The target is a DUF3630 family protein from Bacteroidota.

Target sequence: MNLTLRNDYGCIEAIIDENCGFDKFYGVAGLLTDKLNVNFTNKIDDSNTSYWDFVFNGQKLTLHYSIYNGVSILPVRSKGAMAENNEAVKQLARVLENHLQ

Starting binder, a 65-residue minibinder: NKKEIAMIYDAMMFQYYEYVVAIKEEGTEELEEAFEKFLEVFEKFKEENEGIIEKVAEERKKELQ

The predicted pose of the binder on its target:
């Protein structure tokens, strides 16, 4: 499975599944926890939207769900770290392609 | 229309998340005041569109089956 990378104003977003329900979000969260030892922080949840923060390769990223965008991963926005965050997203996308079948 | 309402909701959730992150990193009085004003608008928007966002979610779920 090849994940799509989208560039939104210099911020790279890895699109995991654009057409899915919340169950896919929780499935990906479990994969990150179980296979990559990710620890989620700053969990922001609403009835149909989530942002769950984590660290990968020293960079702050977030796992996101929304109704029309599905499940994706993007950088936590912070000043002055965009290039490193974008690289971490790309690297994580490559790792996930082997686990998301 | 209800699709537009859902898109606005998604944009407002992103802005809400951005405020939370920014305040955690370096909260200032000015930023917290801006967040409070944003929250007033966001809560009013959610109240005015209470059933619509859930209806869009249910319709989307049916499309994916």

All structures and binding effects here are computed rather than measured, so read each as a prediction.

In round 1, the Arg60→Glu and Leu64→Phe variant is predicted to recognize the target more poorly than the starting design, which remains the reference, or best design so far. On the binder's second helix, Arg60 hydrogen bonds to target Asn19 and the backbone of target Ile67. Glutamate still lies against Ile67 but makes neither bond, while Phe64 covers target Asn19 and Cys20 as leucine does. Losing a long hydrogen-bond donor is a plausible cause, although the two substitutions cannot be separated.

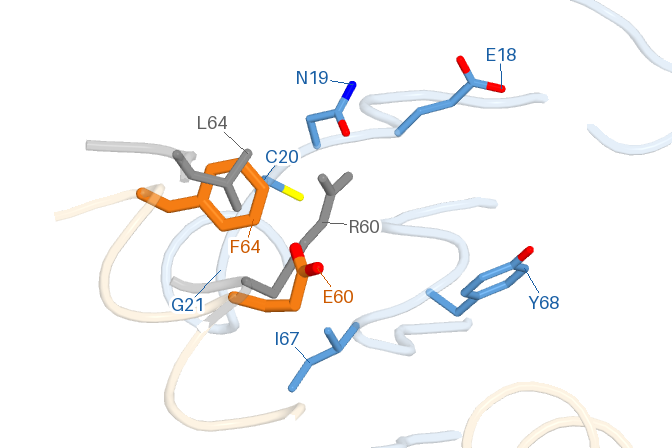
Arg60→Glu and Leu64→Phe near target Asn19, Cys20 and Ile67, with old side chains in gray, new ones in orange and target residues in blue. Only one of the repeated predictions is pictured each time, with dashes for its possible hydrogen bonds; the text counts only contacts that most of the models share.

For round 2, our model suggests that Met7→Lys with Val21→Thr enhances recognition of the target. Both sit on the binder's first helix, where position 7 has no stable target contact before or after. Val21 rests on target Val76, whereas the similarly sized threonine brings a hydroxyl and hydrogen bonds to target Asn42. Binder Tyr9 and Val56 also gain packing. The new bond may help, but the credit belongs to the pair, and both substitutions enter the reference.

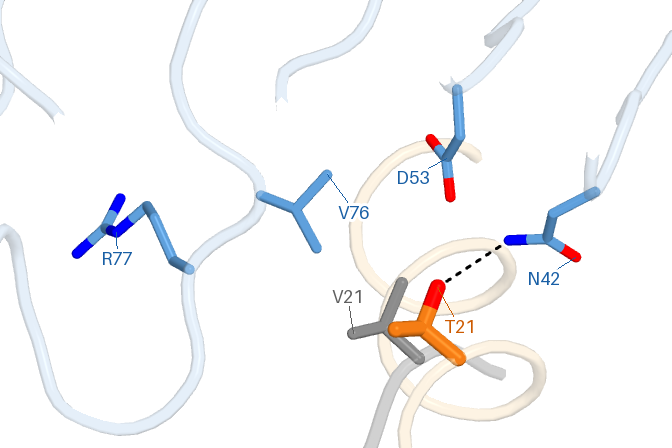
Val21→Thr beside target Asn42, Asp53, Val76 and Arg77.

Once Arg60→Asn and Leu64→Asn are introduced in round 3, the binder is predicted to hold the target more loosely. Asn60 bonds to the backbone of target Ile67, but gives up arginine's bonds to target Glu18 and Asn19 and its contact with target Tyr68. Asn64 retains target Asn19 and loses Cys20. These small amides seem to cover the target's loops less well than the residues they replace.

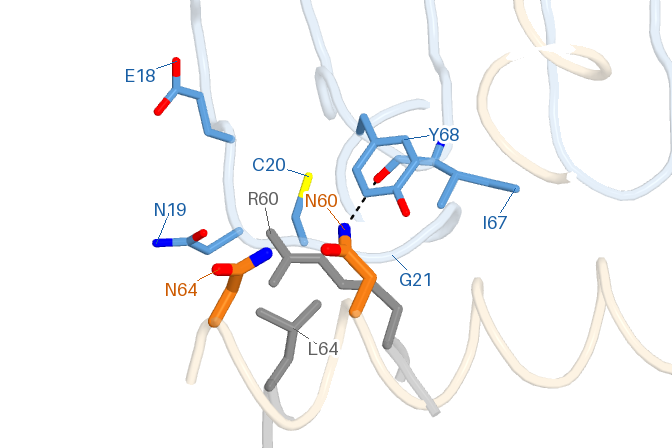
Arg60→Asn and Leu64→Asn with target Glu18, Asn19, Cys20, Ile67 and Tyr68.

The Phe14→Tyr and Tyr17→His variant of round 4 roughly keeps its predicted affinity. In the middle of the first helix, His17 reproduces the tyrosine's role, lying against target Ile44, Tyr51 and Thr62 and hydrogen bonding to target Asp53. Position 14 trades packing against target Tyr51 for a bond to target Ser78. Another polar ring thus appears acceptable at position 17, at least alongside Tyr14, but the reference is unchanged.

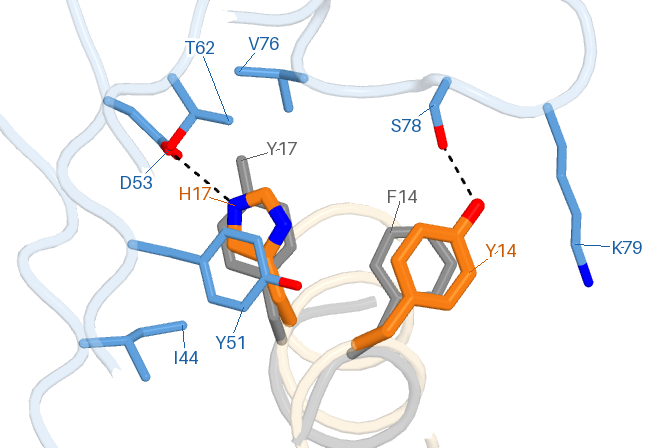
Phe14→Tyr and Tyr17→His with target Ile44, Tyr51, Asp53, Thr62 and Ser78.

With Lys3→Met and Ile53→Met in place in round 5, computed binding stays about level. Near the binder's amino terminus, Met3 leans on target Tyr68 as lysine does, suggesting that this contact needs no charge. On the second helix, Ile53 only grazes target Asn48 and Ile67, and methionine finds no lasting partner. Hydrogen bonds are both gained and lost elsewhere, and neither substitution is kept.

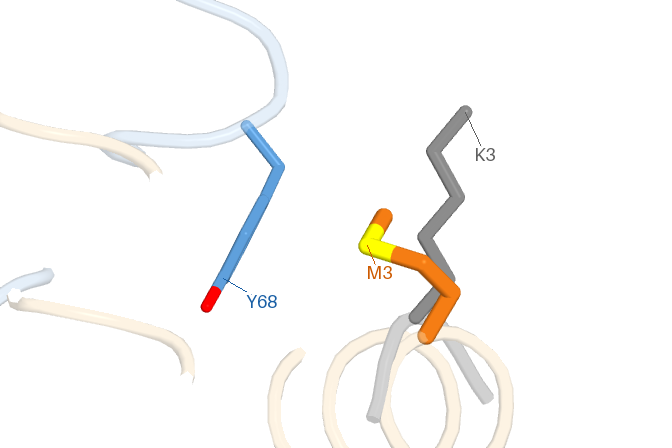
Lys3→Met beside target Tyr68.

Given Tyr17→Arg and Glu18→Leu, the round 6 variant is expected to fall short of the reference in binding the target. Arg17 still touches target Ile44 and Tyr51, but leaves Asp53 and Thr62 to bond with target Ser78 and the Val76 backbone. Neighboring position 18 makes only glancing contact in either form, and binder Phe14 comes off target Tyr51. Disruption of the aromatic cluster probably contributes to the decline.

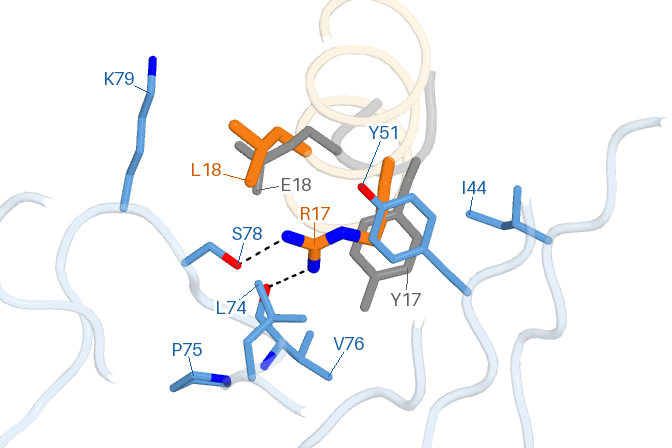
Tyr17→Arg and Glu18→Leu with target Ile44, Tyr51, Val76, Ser78 and Lys79.

In the Phe14→Ile and Thr21→Ile variant of round 7, modeled recognition is poorer than in the reference. The branched Ile14 scarcely reaches target Tyr51, on which the phenyl ring rests. Ile21 exchanges the bond to target Asn42 for nonpolar contact with target Val76, resembling the original valine. The missing ring, the missing hydroxyl or both could be responsible.

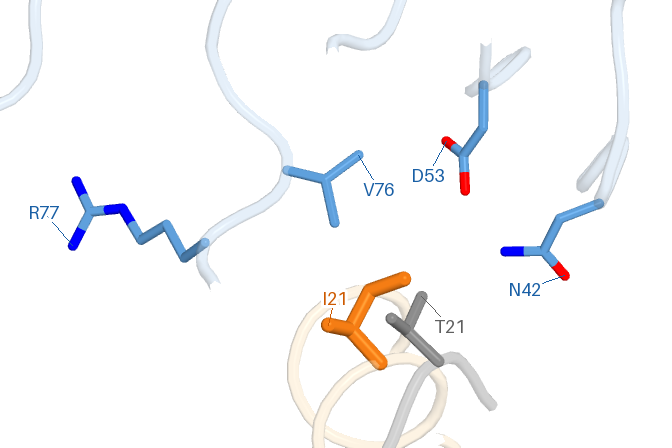
Thr21→Ile among target Asn42, Asp53, Val76 and Arg77.

In round 8, our model suggests that Met13→Arg with Thr21→Asp greatly hinders recognition. Met13, on the first helix, lies over target Asp46 and Thr49, and arginine converts these contacts into a salt bridge and a hydrogen bond. Asp21, however, replaces the bond to target Asn42 with a negative charge close to target Asp53. The binder shifts, and its Tyr9 loses hold of target Asp46. Repulsion is a reasonable suspect, though the bulkier arginine may also play a part.

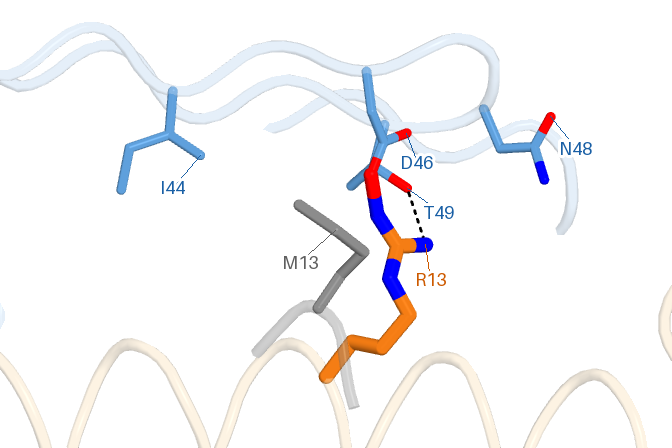
Met13→Arg with target Ile44, Asp46, Asn48 and Thr49.

Once Val20→Ile is made in round 9, the binder is predicted to bind much as before. Either side chain reaches from the first helix to target Ile44, and no other contact changes. This nonpolar spot appears to accept an extra carbon without rewarding it, and the reference retains valine.

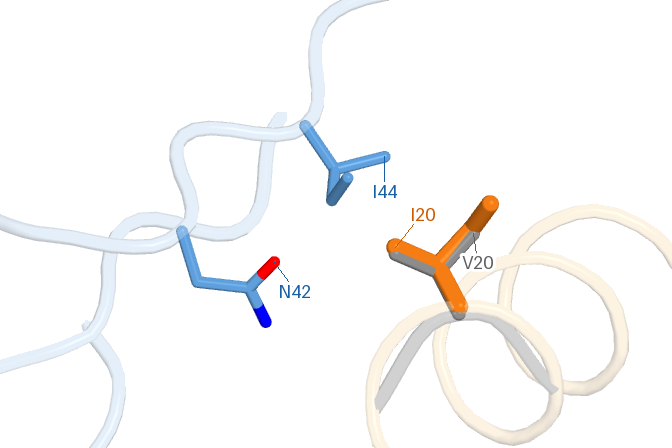
Val20→Ile beside target Asn42 and Ile44.

The Tyr17→Leu and Arg60→His variant of round 10 loses a great deal of predicted affinity. The model cannot place this binder reliably, so there are no new contacts to interpret. Leucine cannot supply tyrosine's hydrogen bond to target Asp53, and histidine lacks the reach with which arginine spans target Glu18, Asn19, Ile67 and Tyr68. Weakening an anchor on each helix at once may explain the size of the loss.

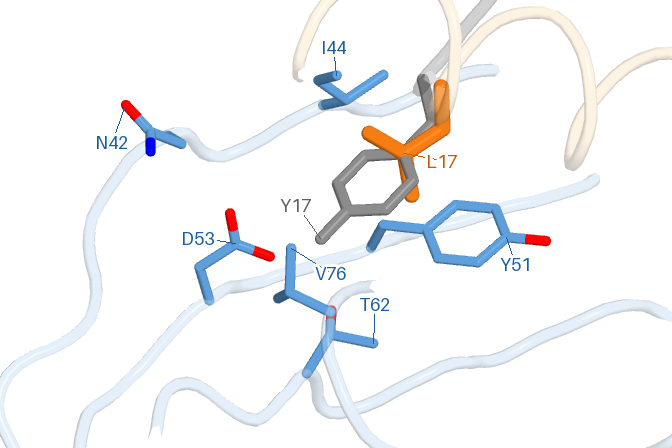
Tyr17→Leu with target Ile44, Tyr51, Asp53 and Thr62.

With Val20→Ile and Glu32→Lys in place in round 11, predicted binding rises. Ile20 again meets target Ile44, and position 32, on the second helix, has no persistent target contact in either form. Elsewhere, binder Asp10 gains bonds to target Ser66 and Asn69, and binder Arg60 regains its bond to the target Ile67 backbone, while binder Lys3 and Tyr9 lose packing. Since Val20→Ile alone is neutral, Lys32 seems to make the difference, by itself or in combination, through no direct contact. Both substitutions join the reference.

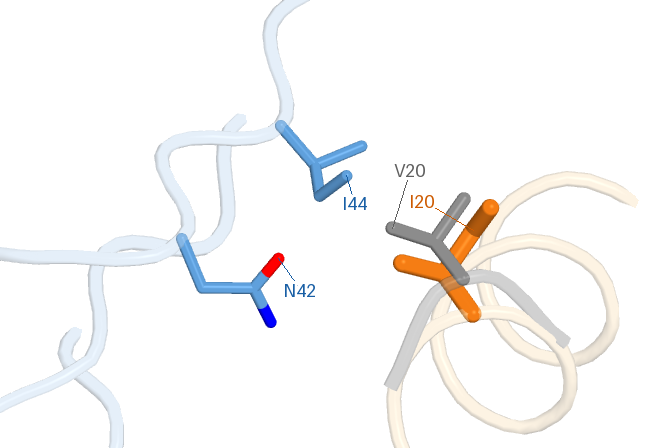
Val20→Ile with target Asn42 and Ile44.

Given Ala6→Ile, the round 12 variant is expected to fall far short of the reference in binding. This first-helix position touches target Tyr68 with either side chain, but with isoleucine present, binder Arg60 loses its own contact with that ring. The likely reading is a close fit that suits a methyl group and leaves little room for a larger, branched side chain.

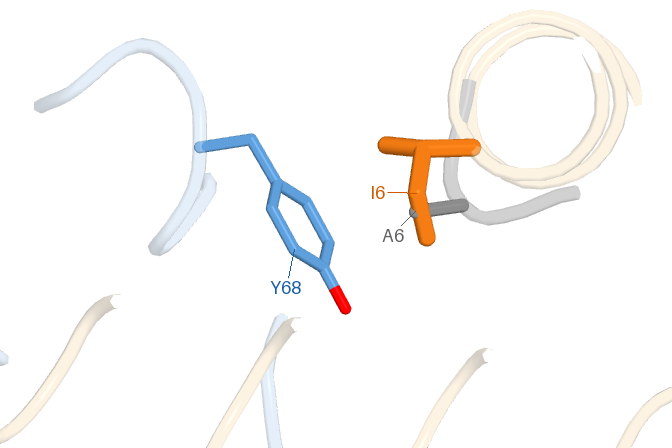
Ala6→Ile beside target Tyr68.

In the Glu18→Gln variant of round 13, computed recognition is about equal to that of the reference. Glu18 has no stable partner in the reference, and glutamine merely brushes target Ser78 and Lys79. The charge at this edge of the first helix seems to matter little, and glutamate stays.

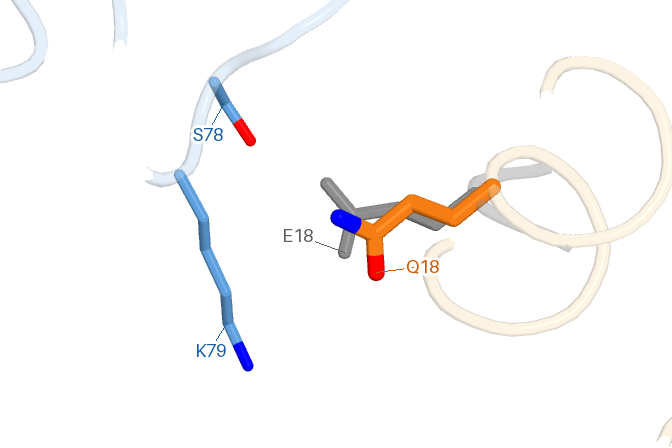
Glu18→Gln near target Ser78 and Lys79.

For round 14, our model suggests that Phe42→Met enhances recognition. Neither side chain at this second-helix position engages the target steadily. On the first helix, however, Asp10 gains a hydrogen bond to target Thr49, while Tyr9 loses one to target Asp46. A flexible methionine might let the helices settle differently, but the contacts do not establish a cause. Met42 is carried into the reference.

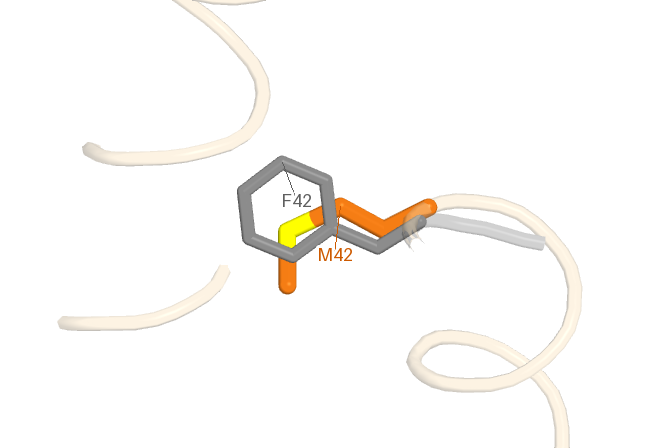
Phe42→Met in the binder, with no target residue near enough to be drawn.

Once Tyr17→Arg and Glu26→Lys are introduced in round 15, the binder is predicted to bind far more loosely. Arg17 keeps the packing against target Ile44, Tyr51 and Thr62, forms a salt bridge with target Asp53 and bonds to the target Val76 backbone. Position 26, in the binder's loop, has no regular partner before or after. These favorable-looking contacts do not explain the loss. Arginine may pay more than a rigid ring to shed water and hold still, and the charge reversal at 26 may also contribute.

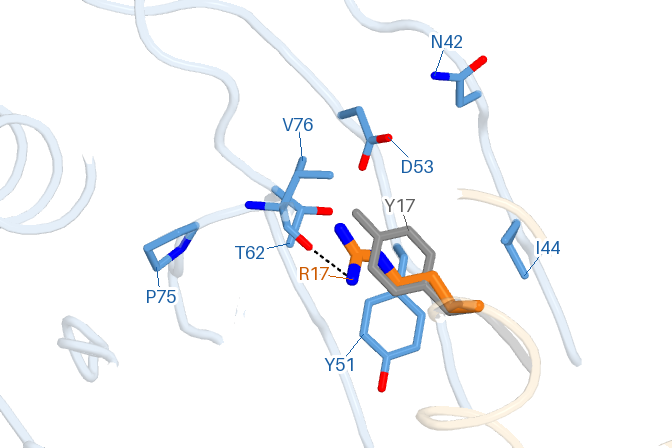
Tyr17→Arg among target Ile44, Tyr51, Asp53, Thr62 and Val76.

The Asp10→Tyr variant of round 16 suffers a large loss of predicted affinity. From the first helix, Asp10 hydrogen bonds to target Thr49, Ser66 and Asn69 while touching target Tyr68. Tyrosine keeps the Tyr68 contact, lies against target Asn48 and Thr49 and bonds to Asn48, but the original network disappears. A compact carboxylate that accepts bonds from several directions apparently suits this polar site much better than a broad ring.

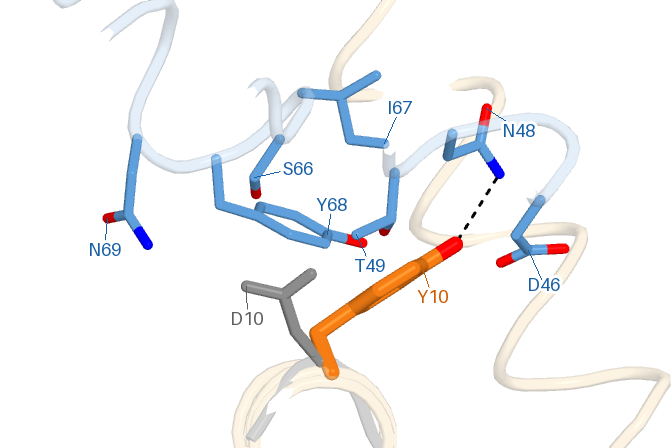
Asp10→Tyr with target Asn48, Thr49, Ser66, Tyr68 and Asn69.

With Phe14→Gln and Leu64→Met in place in round 17, modeled binding falls sharply. Met64 preserves leucine's contacts with target Asn19 and Cys20, whereas Gln14 only skims target Tyr51 and Ser78. Binder Asp10 also loses its bonds to target Thr49 and Ser66 and its contact with target Tyr68, although binder Lys3 and Tyr9 gain contacts. As in round 7, removing the ring at 14 is a plausible cause, but it is never tested alone.

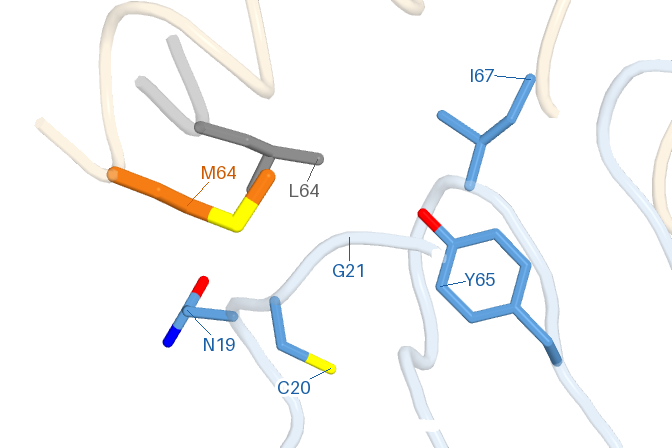
Leu64→Met near target Asn19, Cys20, Tyr65 and Ile67.

Given Phe14→Tyr and Tyr17→Met, the round 18 variant is expected to bind far less well than the reference. Tyr14 keeps target Tyr51, adds packing against target Leu74 and bonds to target Pro75 and Ser78. Met17 touches target Ile44, Tyr51 and Val76, but loses Thr62 and the bond to Asp53. Because Tyr14 is tolerated with His17 in round 4, albeit in an earlier reference, suspicion falls on the loss of a polar ring at 17.

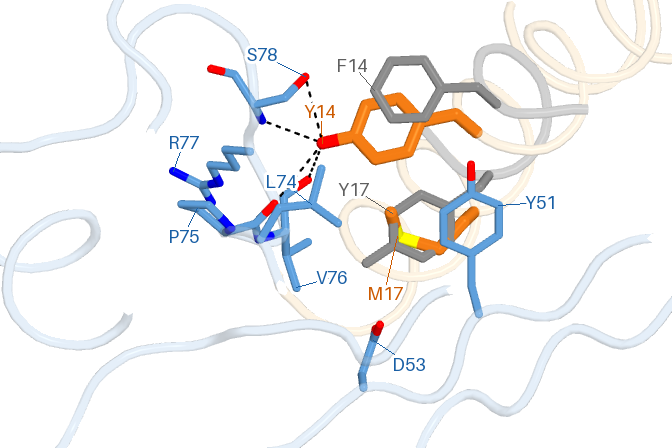
Phe14→Tyr and Tyr17→Met with target Tyr51, Asp53, Leu74, Pro75, Val76 and Ser78.

The best design overall is the round 14 reference, which carries Met7→Lys, Val20→Ile, Val21→Thr, Glu32→Lys and Phe42→Met. It is predicted to bind far better than the starting design, and its interface is modeled with confidence.

Final binder: NKKEIAKIYDAMMFQYYEYITAIKEEGTEELKEAFEKFLEVMEKFKEENEGIIEKVAEERKKELQ

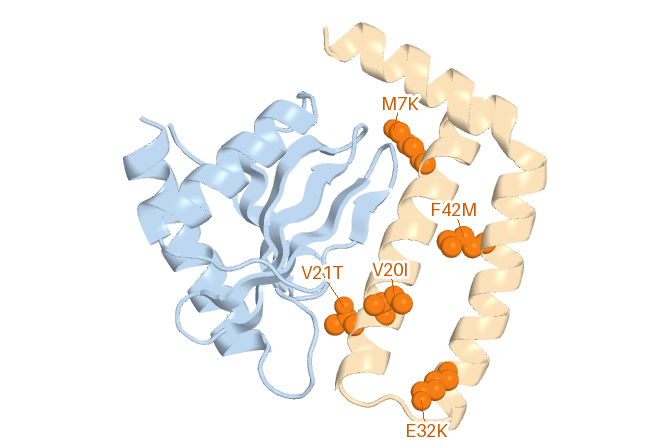
The whole final complex, with the target in pale blue, the binder in pale orange and side chains that differ from the start as orange spheres.

Against this target, the predictions favor a first helix that lays aromatic residues on the strands. Binder position 17 is best served by a polar ring that covers target Ile44, Tyr51 and Thr62 while bonding to Asp53: tyrosine, or possibly histidine. Position 14 appears to want a ring beside target Tyr51, and position 20 accepts valine or isoleucine against target Ile44. Binder Met13, Tyr16 and Lys24 complete this face, meeting target Asp46, Ile44 and Asn42, respectively.

Around the target's loops, the models favor a small alanine at binder position 6 against target Tyr68, and aspartate at 10 to link target Thr49, Ser66 and Asn69. On the second helix they favor arginine at 60, long enough to bridge the target's Glu18–Asn19 and Ile67–Tyr68 loops, together with leucine at 64 over target Asn19 and Cys20. Binder positions outside the interface, such as 32 and 42, can also improve predicted binding.

The clearest things to avoid are a bulky residue at binder position 6 and a large ring in place of the carboxylate at 10, each tested alone. Paired substitutions also argue against a nonaromatic residue at 14 or 17, a shorter side chain at 60, and an acid at 21 beside target Asp53. A new salt bridge or extra hydrogen bonds do not ensure better predicted binding when these features are disturbed.